The target is anthranilate O-methyltransferase 2-like, from Poaceae.

Target sequence: MSPLVVKLFQQQFQKDFSLFLKLRYEELVFGGQIILTFIGRKNEDVFSGEPNHFYGLLAQSLQSLVDEDLLEKEKLDSFYLPNYSPSVGEVVAIVEQSGLFNMNHIKLFETNWDPYNDSESDVVHDSVRSGLNVAKCLRAVMEPLIASHFGETILDTLFKEYAQRVAKHFEKEKITKHAVIVLSMKKEN

Starting minibinder sequence: RRFVFRFGPDRGAVEFKSDDGERFYVYNLDPRDDRKQLKRILRDVLREIAGDDDVDVVIIFDDDDDD

Computed backbone of the complex, before any changes:
Amino acid sequence: MSPLVVKLFQQQFQKDFSLFLKLRYEELVFGGQIILTFIGRKNEDVFSGEPNHFYGLLAQSLQSLVDEDLLEKEKLDSFYLPNYSPSVGEVVAIVEQSGLFNMNHIKLFETNWDPYNDSESDVVHDSVRSGLNVAKCLRAVMEPLIASHFGETILDTLFKEYAQRVAKHFEKEKITKHAVIVLSMKKEN
Amino acid sequence: RRFVFRFGPDRGAVEFKSDDGERFYVYNLDPRDDRKQLKRILRDVLREIAGDDDVDVVIIFDDDDDD
Repeated sequence: MSPLVVKLFQQQFQKDFSLFLKLRYEELVFGGQIILTFIGRKNEDVFSGEPNHFYGLLAQSLQSLVDEDLLEKEKLDSFYLPNYSPSVGEVVAIVEQSGLFNMNHIKLFETNWDPYNDSESDVVHDSVRSGLNVAKCLRAVMEPLIASHFGETILDTLFKEYAQRVAKHFEKEKITKHAVIVLSMKKEN
Repeated sequence: RRFVFRFGPDRGAVEFKSDDGERFYVYNLDPRDDRKQLKRILRDVLREIAGDDDVDVVIIFDDDDDD
């Protein structure tokens, strides 16, 4: 992903989250406390090259469809992944710049890619089952966007490829968790 | 302490008032459909915020999409 595209996604996130804060401020009672949860990024440097394996494997799956002539290269080249993963520092900066809420607590958690894996360790006992579970979760969120851009006919093949790549990832790389940011803040005038 | 959160179809906020009168609004902006991990995350955070390690969290998602 080019540095320009990364910057555009970062700017879009800042705009969207700032609007979210304004809308919540307008509807909440004074003294109310908000708890937000969302996917984040551990590395503060947006250009660090910290791999987003969750979306990186999706990009590889799309490329494999191009290689098999199931998808046009031009369609892939024009597709943007709009889901941005902010760092804790970015979230703090936006909340503070808004001036709307007092931040009480912010924490980054690591959670399993596979929602049915309760293990605290990085061990995946059934990589194929976990790959299918992860693909199901991603598809639930991404299907409307992918269908709008590429059409519906490639969806089953795409997420089958994705599940296989996730399973292979779990067997080789032992990276089975991703970051979630949780913050609490209070409307205090 | 027990917290019950009911999320509507837009996965939007639920207002909850704790036994001690604190008002909470929980927004789940995580794009994954991972209800078990949301419960764990909220339990851990509420334990830290409340200073009480005996926290039980119940999460209910209303499903208005029957198609």

Every structure and outcome here is a prediction, with no measured affinity behind it.

We begin with p.Tyr25Glu. On the binder's third strand, Tyr25 rests against target Leu28 and makes backbone hydrogen bonds with target Gln33 and Ile35. The prediction is essentially level with the parent, our best design so far, so the parent stays. Glutamate keeps these contacts, though it brings a like charge near target Glu27, and binder Leu46 leaves target Ile35. Backbone pairing probably does much of the work at this position.

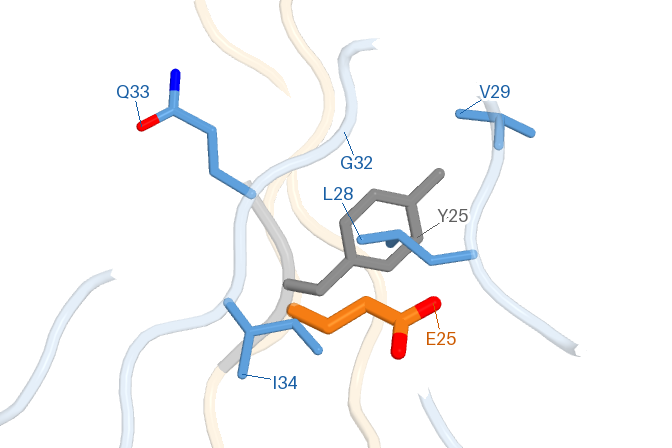
Binder p.Tyr25Glu near target Leu28, Val29 and Gln33, with the old side chain gray, the new one orange and target residues blue. Throughout, dashed lines are the polar contacts of just the one model drawn; the text goes by what most predictions agree on, which may be fewer bonds.

Further along that strand comes p.Asn28Thr, replacing an asparagine that hydrogen-bonds to target Thr37. The variant comes out behind in the prediction and is dropped. The model cannot place it confidently, so we have no new contacts to read. Threonine is shorter and branches next to the backbone, and may be unable to make the same bond.

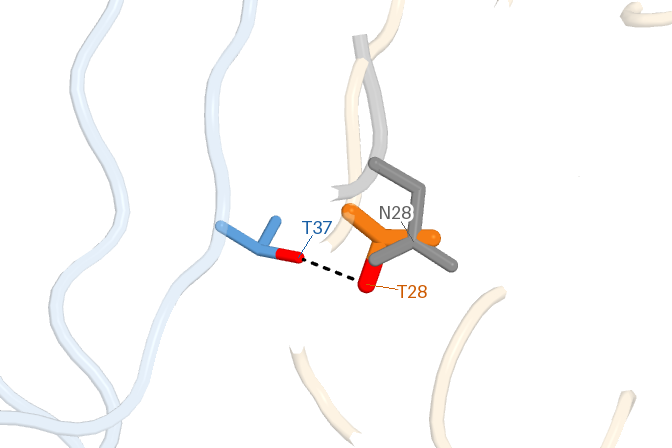
Binder p.Asn28Thr beside target Thr37.

The next step is p.Leu29Tyr+p.Leu42Met. Binder Leu29, in the loop after the strand, touches target Phe20 and pairs its backbone with target Thr37, while Leu42, in the binder's helix, touches target Ile35. By the model, this variant is far less likely to bind, and we keep the parent. No reliable pose emerges. Tyrosine could be too bulky here, but we cannot separate its effect from the methionine's.

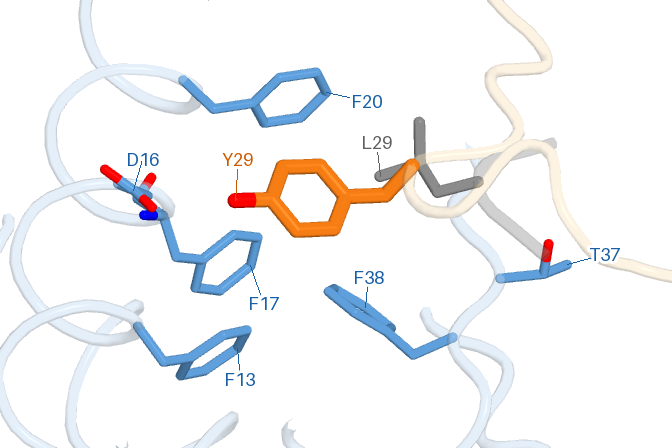
Binder p.Leu29Tyr amid target Phe17, Phe20, Thr37 and Phe38.

Now consider p.Phe24Tyr, at a strand position that lies against target Gln33. This mutation is computed to be favorable and gives us a new parent. Tyrosine keeps the Gln33 contact, while binder Tyr27 loses a hydrogen bond to target Arg24. A hydroxyl may suit the polar neighbor, but the contacts do not explain the gain.

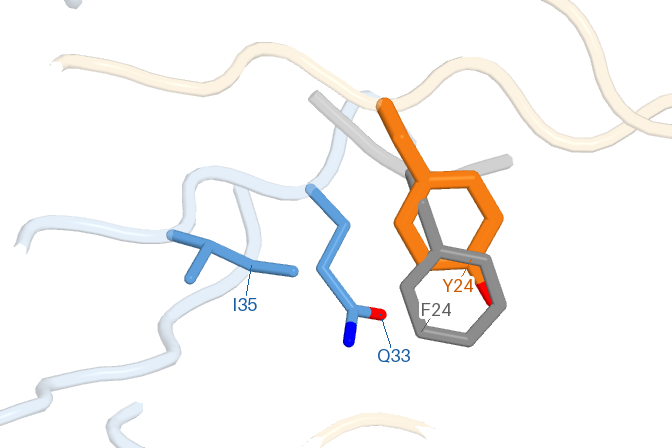
Binder p.Phe24Tyr next to target Gln33 and Ile35.

On this parent we revisit p.Tyr25Glu, where the tyrosine still touches target Leu28 and pairs with target Gln33 and Ile35. The model sees little to choose between the two, and tyrosine stays. Glutamate preserves those contacts, and binder Pro31 picks up target Phe54. In this setting, the ring seems to add little to the backbone pairing.

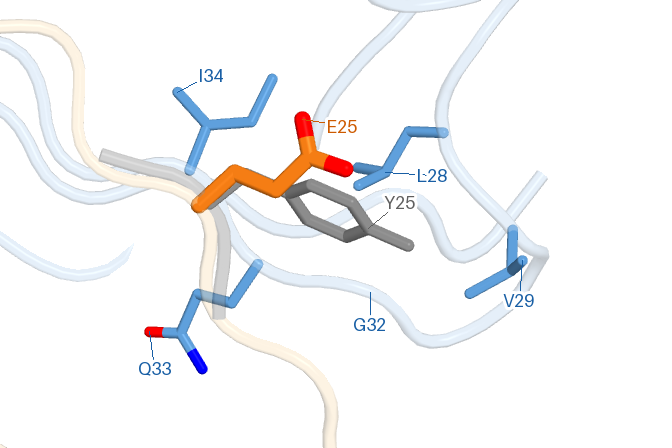
Binder p.Tyr25Glu with target Leu28, Val29 and Gln33.

With p.Ile41Met+p.Asp67Asn we move to the binder's helix and tail. Ile41 sits on target Phe109 and Val182, and Asp67 has no lasting contact with the target. The pair comes out ahead in the prediction, and both mutations are carried forward.

Met41 keeps both partners and also reaches target Val180, while Asn67 remains uninvolved. Binder Val45 gains target His105 and Phe109, and the salt bridge to target Lys107 passes from binder Glu48 to Asp44. A long, flexible side chain plausibly fits this hydrophobic sheet surface better, although neither mutation is tested alone.

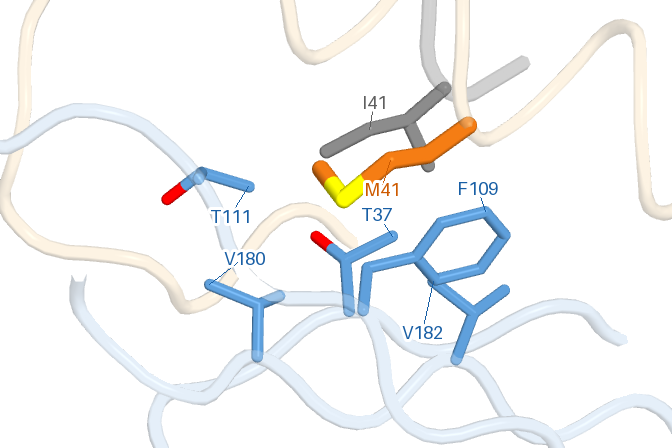
Binder p.Ile41Met over target Phe109, Val180 and Val182.

Staying at that position, p.Met41Phe replaces the methionine lying across target Phe109, Val180 and Val182. It is computed to be strongly unfavorable, so methionine remains. The variant has no dependable pose. Isoleucine and methionine are both accommodated, which suggests that a broad, rigid ring is the wrong shape, however hydrophobic it is.

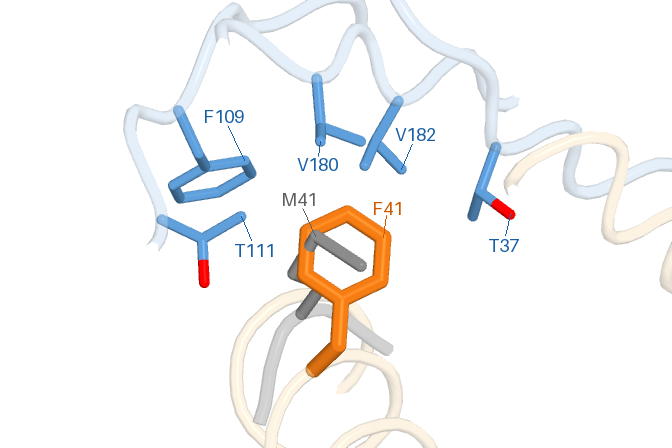
Binder p.Met41Phe over target Phe109, Val180 and Val182.

Back in the binder's loop, p.Pro31Leu changes a proline that touches target Ile39 and Tyr55. The model finds this variant more likely to bind, and it becomes the parent.

Leucine keeps Ile39 and trades Tyr55 for target Phe54, His178 and Val180. Its neighbors adjust too. Binder Leu29 and Asp30 settle against target Phe38, and Asp30 exchanges its backbone bond with target Thr37 for a bond to the backbone of target Ile39. Binder Arg32 lets go of target Phe54 and Thr111. Leucine probably helps both by reaching further into a largely hydrophobic patch and by freeing the backbone from proline's ring.

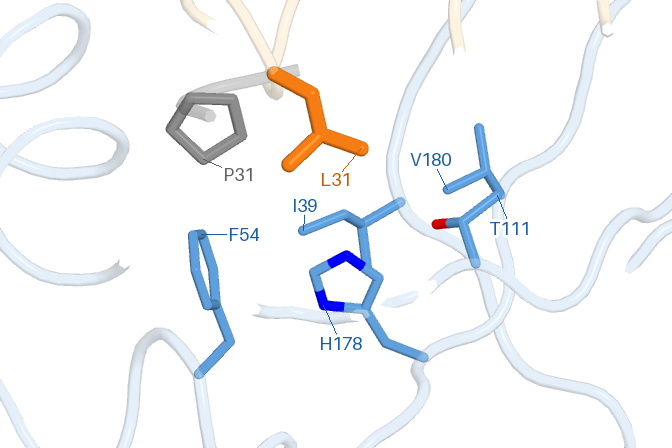
Binder p.Pro31Leu near target Ile39, Phe54, His178 and Val180, with the old binder laid onto the new pose.

At the start of the binder's strand we try p.Arg23Pro. The arginine leans on target Val29 and shares a backbone hydrogen bond with target Gln33. Proline falls far behind in the prediction and is set aside. It keeps both contacts, yet binder Tyr25 loses target Val29 and binder Leu31 loses target His178, while binder Arg32 and Met41 gain target Ala140 and Thr111, respectively. Proline's constrained backbone, or the loss of the long side chain, may disturb how the strand sits.

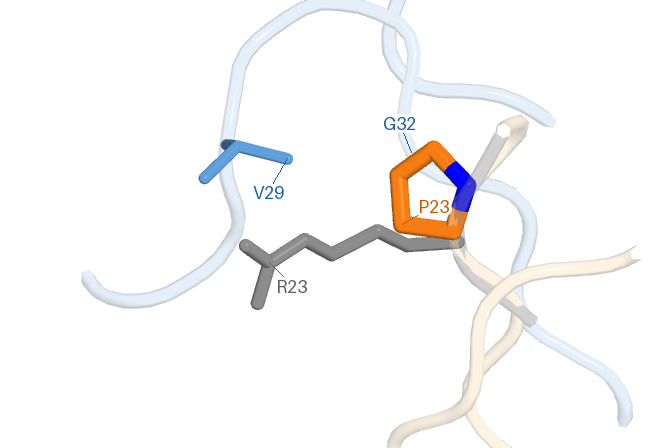
Binder p.Arg23Pro beside target Val29 and Gly32.

Then comes p.Arg23Glu+p.Asp30Gly. Binder Arg23 again starts against target Val29 and Gln33. Binder Asp30 nestles against target Phe38, Ile39 and Tyr55, hydrogen-bonding to Tyr55 and the Ile39 backbone. Together the mutations are computed to be highly unfavorable, and neither is kept.

Glu23 retains the arginine's contacts, but Gly30 has only a backbone bond to target Thr37. Binder Tyr25 also slips off target Val29, and binder Leu29 off target Phe38. Losing the aspartate's network is a plausible cause, though the charge reversal at position 23 could matter too.

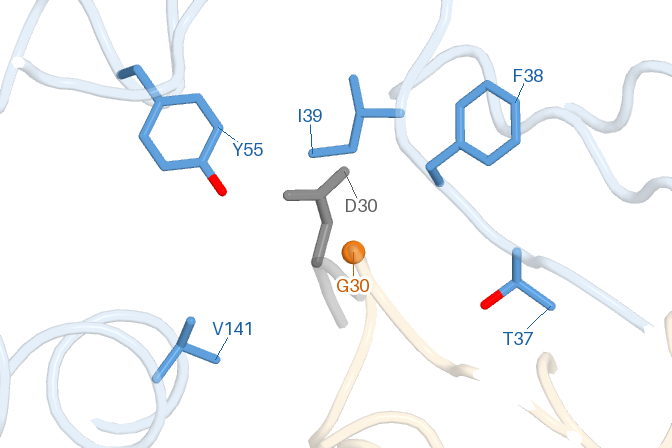
Binder p.Asp30Gly among target Thr37, Phe38, Ile39 and Tyr55.

We return to p.Tyr25Glu. In the current parent, the tyrosine touches target Val29 as well as Leu28, and still pairs with target Gln33 and Ile35. Here the variant is much less likely to bind, by the model, and tyrosine stays. Glutamate holds Leu28 and the backbone bonds but misses Val29, and binder Leu31 loses target His178. The ring now seems to have a job it lacked in the earlier parents, so a mutation's cost can depend on its background.

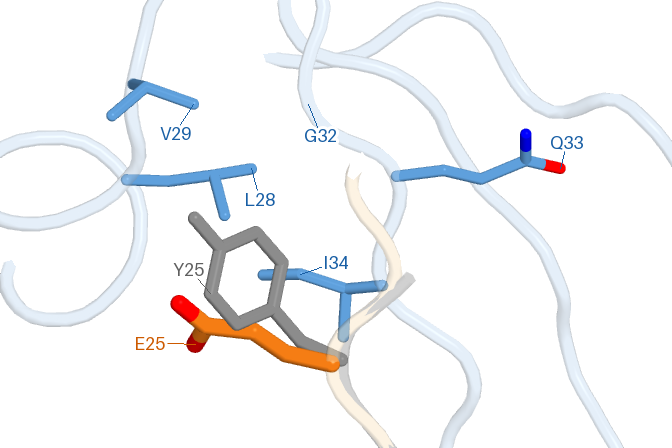
Binder p.Tyr25Glu against target Leu28, Val29 and Gln33.

Next is p.Asp34Tyr, in the loop leading to the binder's helix, where aspartate touches only target Pro115. Tyrosine comes out ahead in the prediction and joins the parent. It packs against target Trp113, Pro115, Cys137 and His178, and hydrogen-bonds to His178 and the Trp113 backbone. Binder Gln37 also gains packing and a hydrogen bond at target Pro115. The likely advantage is that tyrosine offers both a broad ring and a polar tip to a site that aspartate is too short to fill.

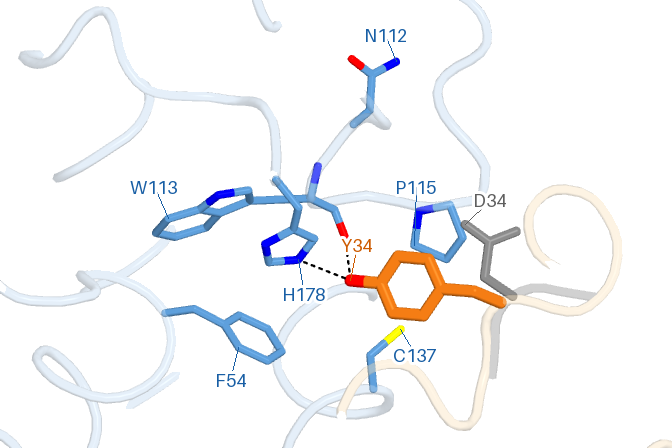
Binder p.Asp34Tyr among target Trp113, Pro115, Cys137 and His178.

We now repeat p.Asn28Thr, with the asparagine still hydrogen-bonded to target Thr37. The variant trails far behind in the prediction, and the parent stands. Threonine only grazes Thr37, and the binder shifts. Its Arg23 and Tyr25 leave target Val29, and its Leu29 loses the backbone bond to Thr37, although its helix gains contacts with target His105 and Lys107. Both attempts suggest that asparagine helps hold the strand in place.

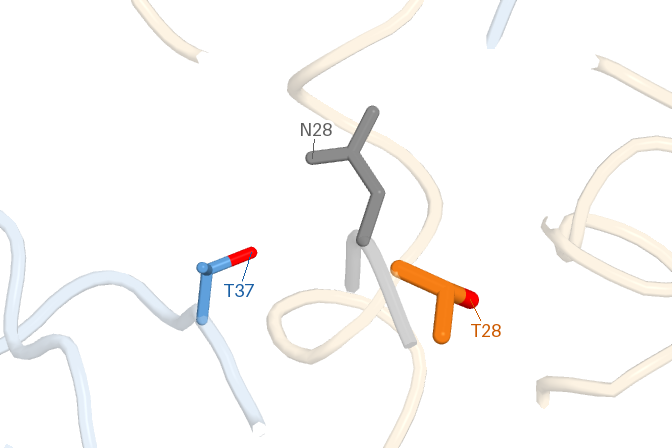
Binder p.Asn28Thr next to target Thr37.

This parent also receives p.Tyr25Glu, at a tyrosine covering target Leu28 and Val29 and paired with target Gln33 and Ile35. The mutation is computed to be unfavorable and is not adopted. Backbone pairing and the Leu28 contact survive, but Val29 is lost and the new charge sits near target Glu27. That repulsion also appears in the first, neutral attempt, so the missing Val29 contact better fits the pattern.

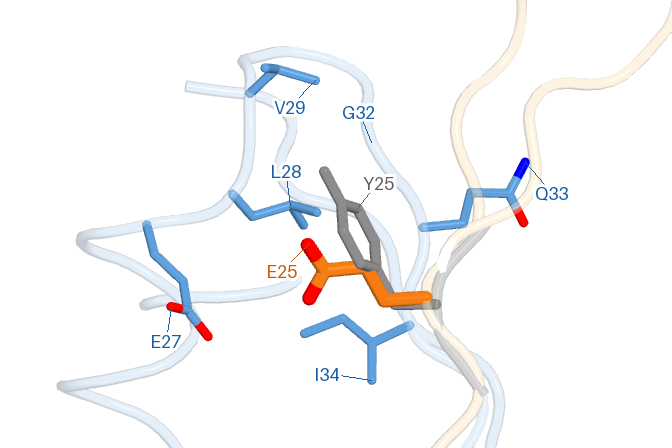
Binder p.Tyr25Glu near target Glu27, Leu28 and Val29.

In the middle of the binder's strand, p.Tyr27Arg replaces a ring that contacts target Phe20, Arg24, Ile34 and Leu36, on a backbone paired with target Ile35 and Thr37. The model rates binding as far less likely, so we keep tyrosine. It finds no convincing pose. Arginine would presumably put a positive charge into a mostly hydrophobic site, close to the target's own Arg24.

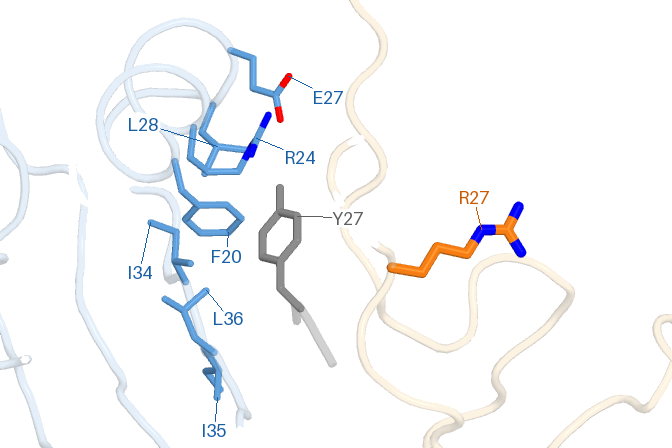
Binder p.Tyr27Arg near target Phe20, Arg24, Ile34 and Leu36, with the variant laid onto the earlier design's pose.

With p.Leu29Asn we change a loop residue that rests on target Phe38 and pairs with the target Thr37 backbone. The result is computed to be very unfavorable, and leucine stays. Asparagine merely brushes target Ile39, and binder Asp30 loses its Phe38 contact and its bond to the Ile39 backbone. New contacts elsewhere, including a salt bridge from binder Glu48 to target Lys107, do not compensate. The two side chains are similar in size, so leucine's nonpolar surface probably seats this loop.

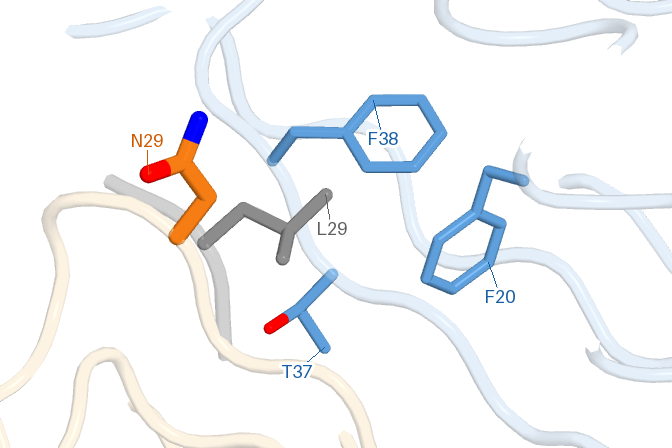
Binder p.Leu29Asn beside target Phe20, Thr37 and Phe38.

Take p.Val26Asn, where the binder's strand lies on target Ile35. This variant comes out far behind in the prediction and is discarded. The binder changes position, leaving asparagine in faint contact with target Thr37. Binder residues 23 to 25 lose packing contacts, while its loop finds target Tyr116 and Ala140. Valine favors strands and suits a hydrophobic partner, and asparagine likely gives up both advantages.

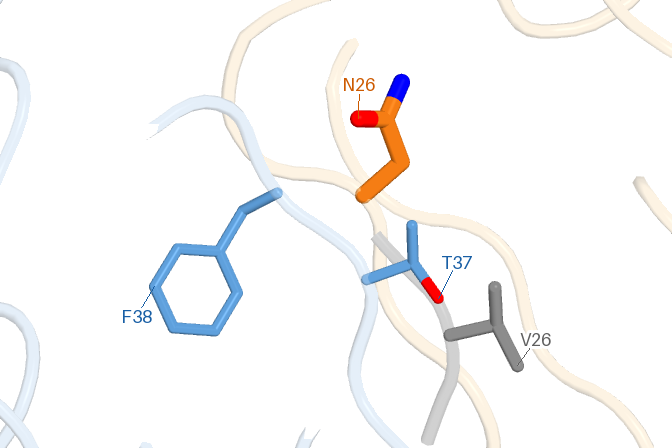
Binder p.Val26Asn near target Thr37 and Phe38, with the old binder laid onto the new pose.

The mutation p.Arg23Gly removes the side chain that leans on target Val29, at a residue whose backbone pairs with target Gln33. By the model, the variant is much less likely to bind, and the parent holds. Glycine scarcely meets Gln33. Binder Tyr25, Asp30 and Leu31 lose target Val29, Phe38 and His178, respectively, even as the helix gains contacts. As with proline, this end of the strand appears to become less well seated.

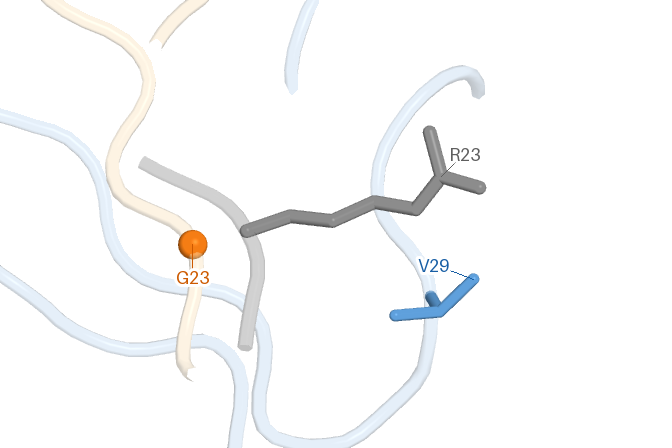
Binder p.Arg23Gly beside target Val29.

The best design overall therefore carries p.Phe24Tyr+p.Pro31Leu+p.Asp34Tyr+p.Ile41Met+p.Asp67Asn. It comes out far ahead of the start in the prediction, with a confidently modelled interface.

Final sequence: RRFVFRFGPDRGAVEFKSDDGERYYVYNLDLRDYRKQLKRMLRDVLREIAGDDDVDVVIIFDDDDDN

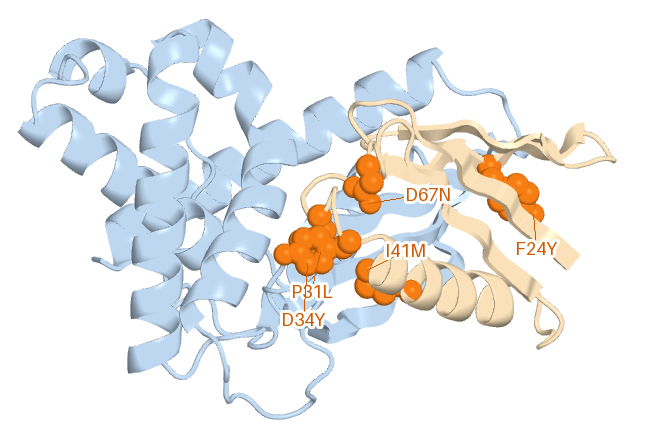
The final complex, with the target pale blue, the binder pale orange and side chains that differ from the start as orange spheres.

So what does this target want? The predictions favor a binder strand paired with the backbone of target Gln33, Ile35 and Thr37. Along it, they favor arginine at 23 and tyrosine at 25 against target Val29, tyrosine at 24, hydrophobic valine at 26 on target Ile35, an aromatic ring at 27 by target Phe20, and asparagine at 28 bonded to target Thr37.

In the binder's loop, they favor leucines at 29 and 31 for the hydrophobic surface around target Phe38 and Ile39, and tyrosine at 34 between target Trp113 and His178. Aspartate at 30 and flexible methionine at 41, over target Phe109, Val180 and Val182, also look well suited, though that evidence comes partly from paired mutations.

The predictions argue against proline or glycine at binder position 23, threonine at 28, phenylalanine at 41, and the polar or charged replacements tried at 26, 27 and 29. They also disfavor glutamate at 25 once the tyrosine there reaches target Val29.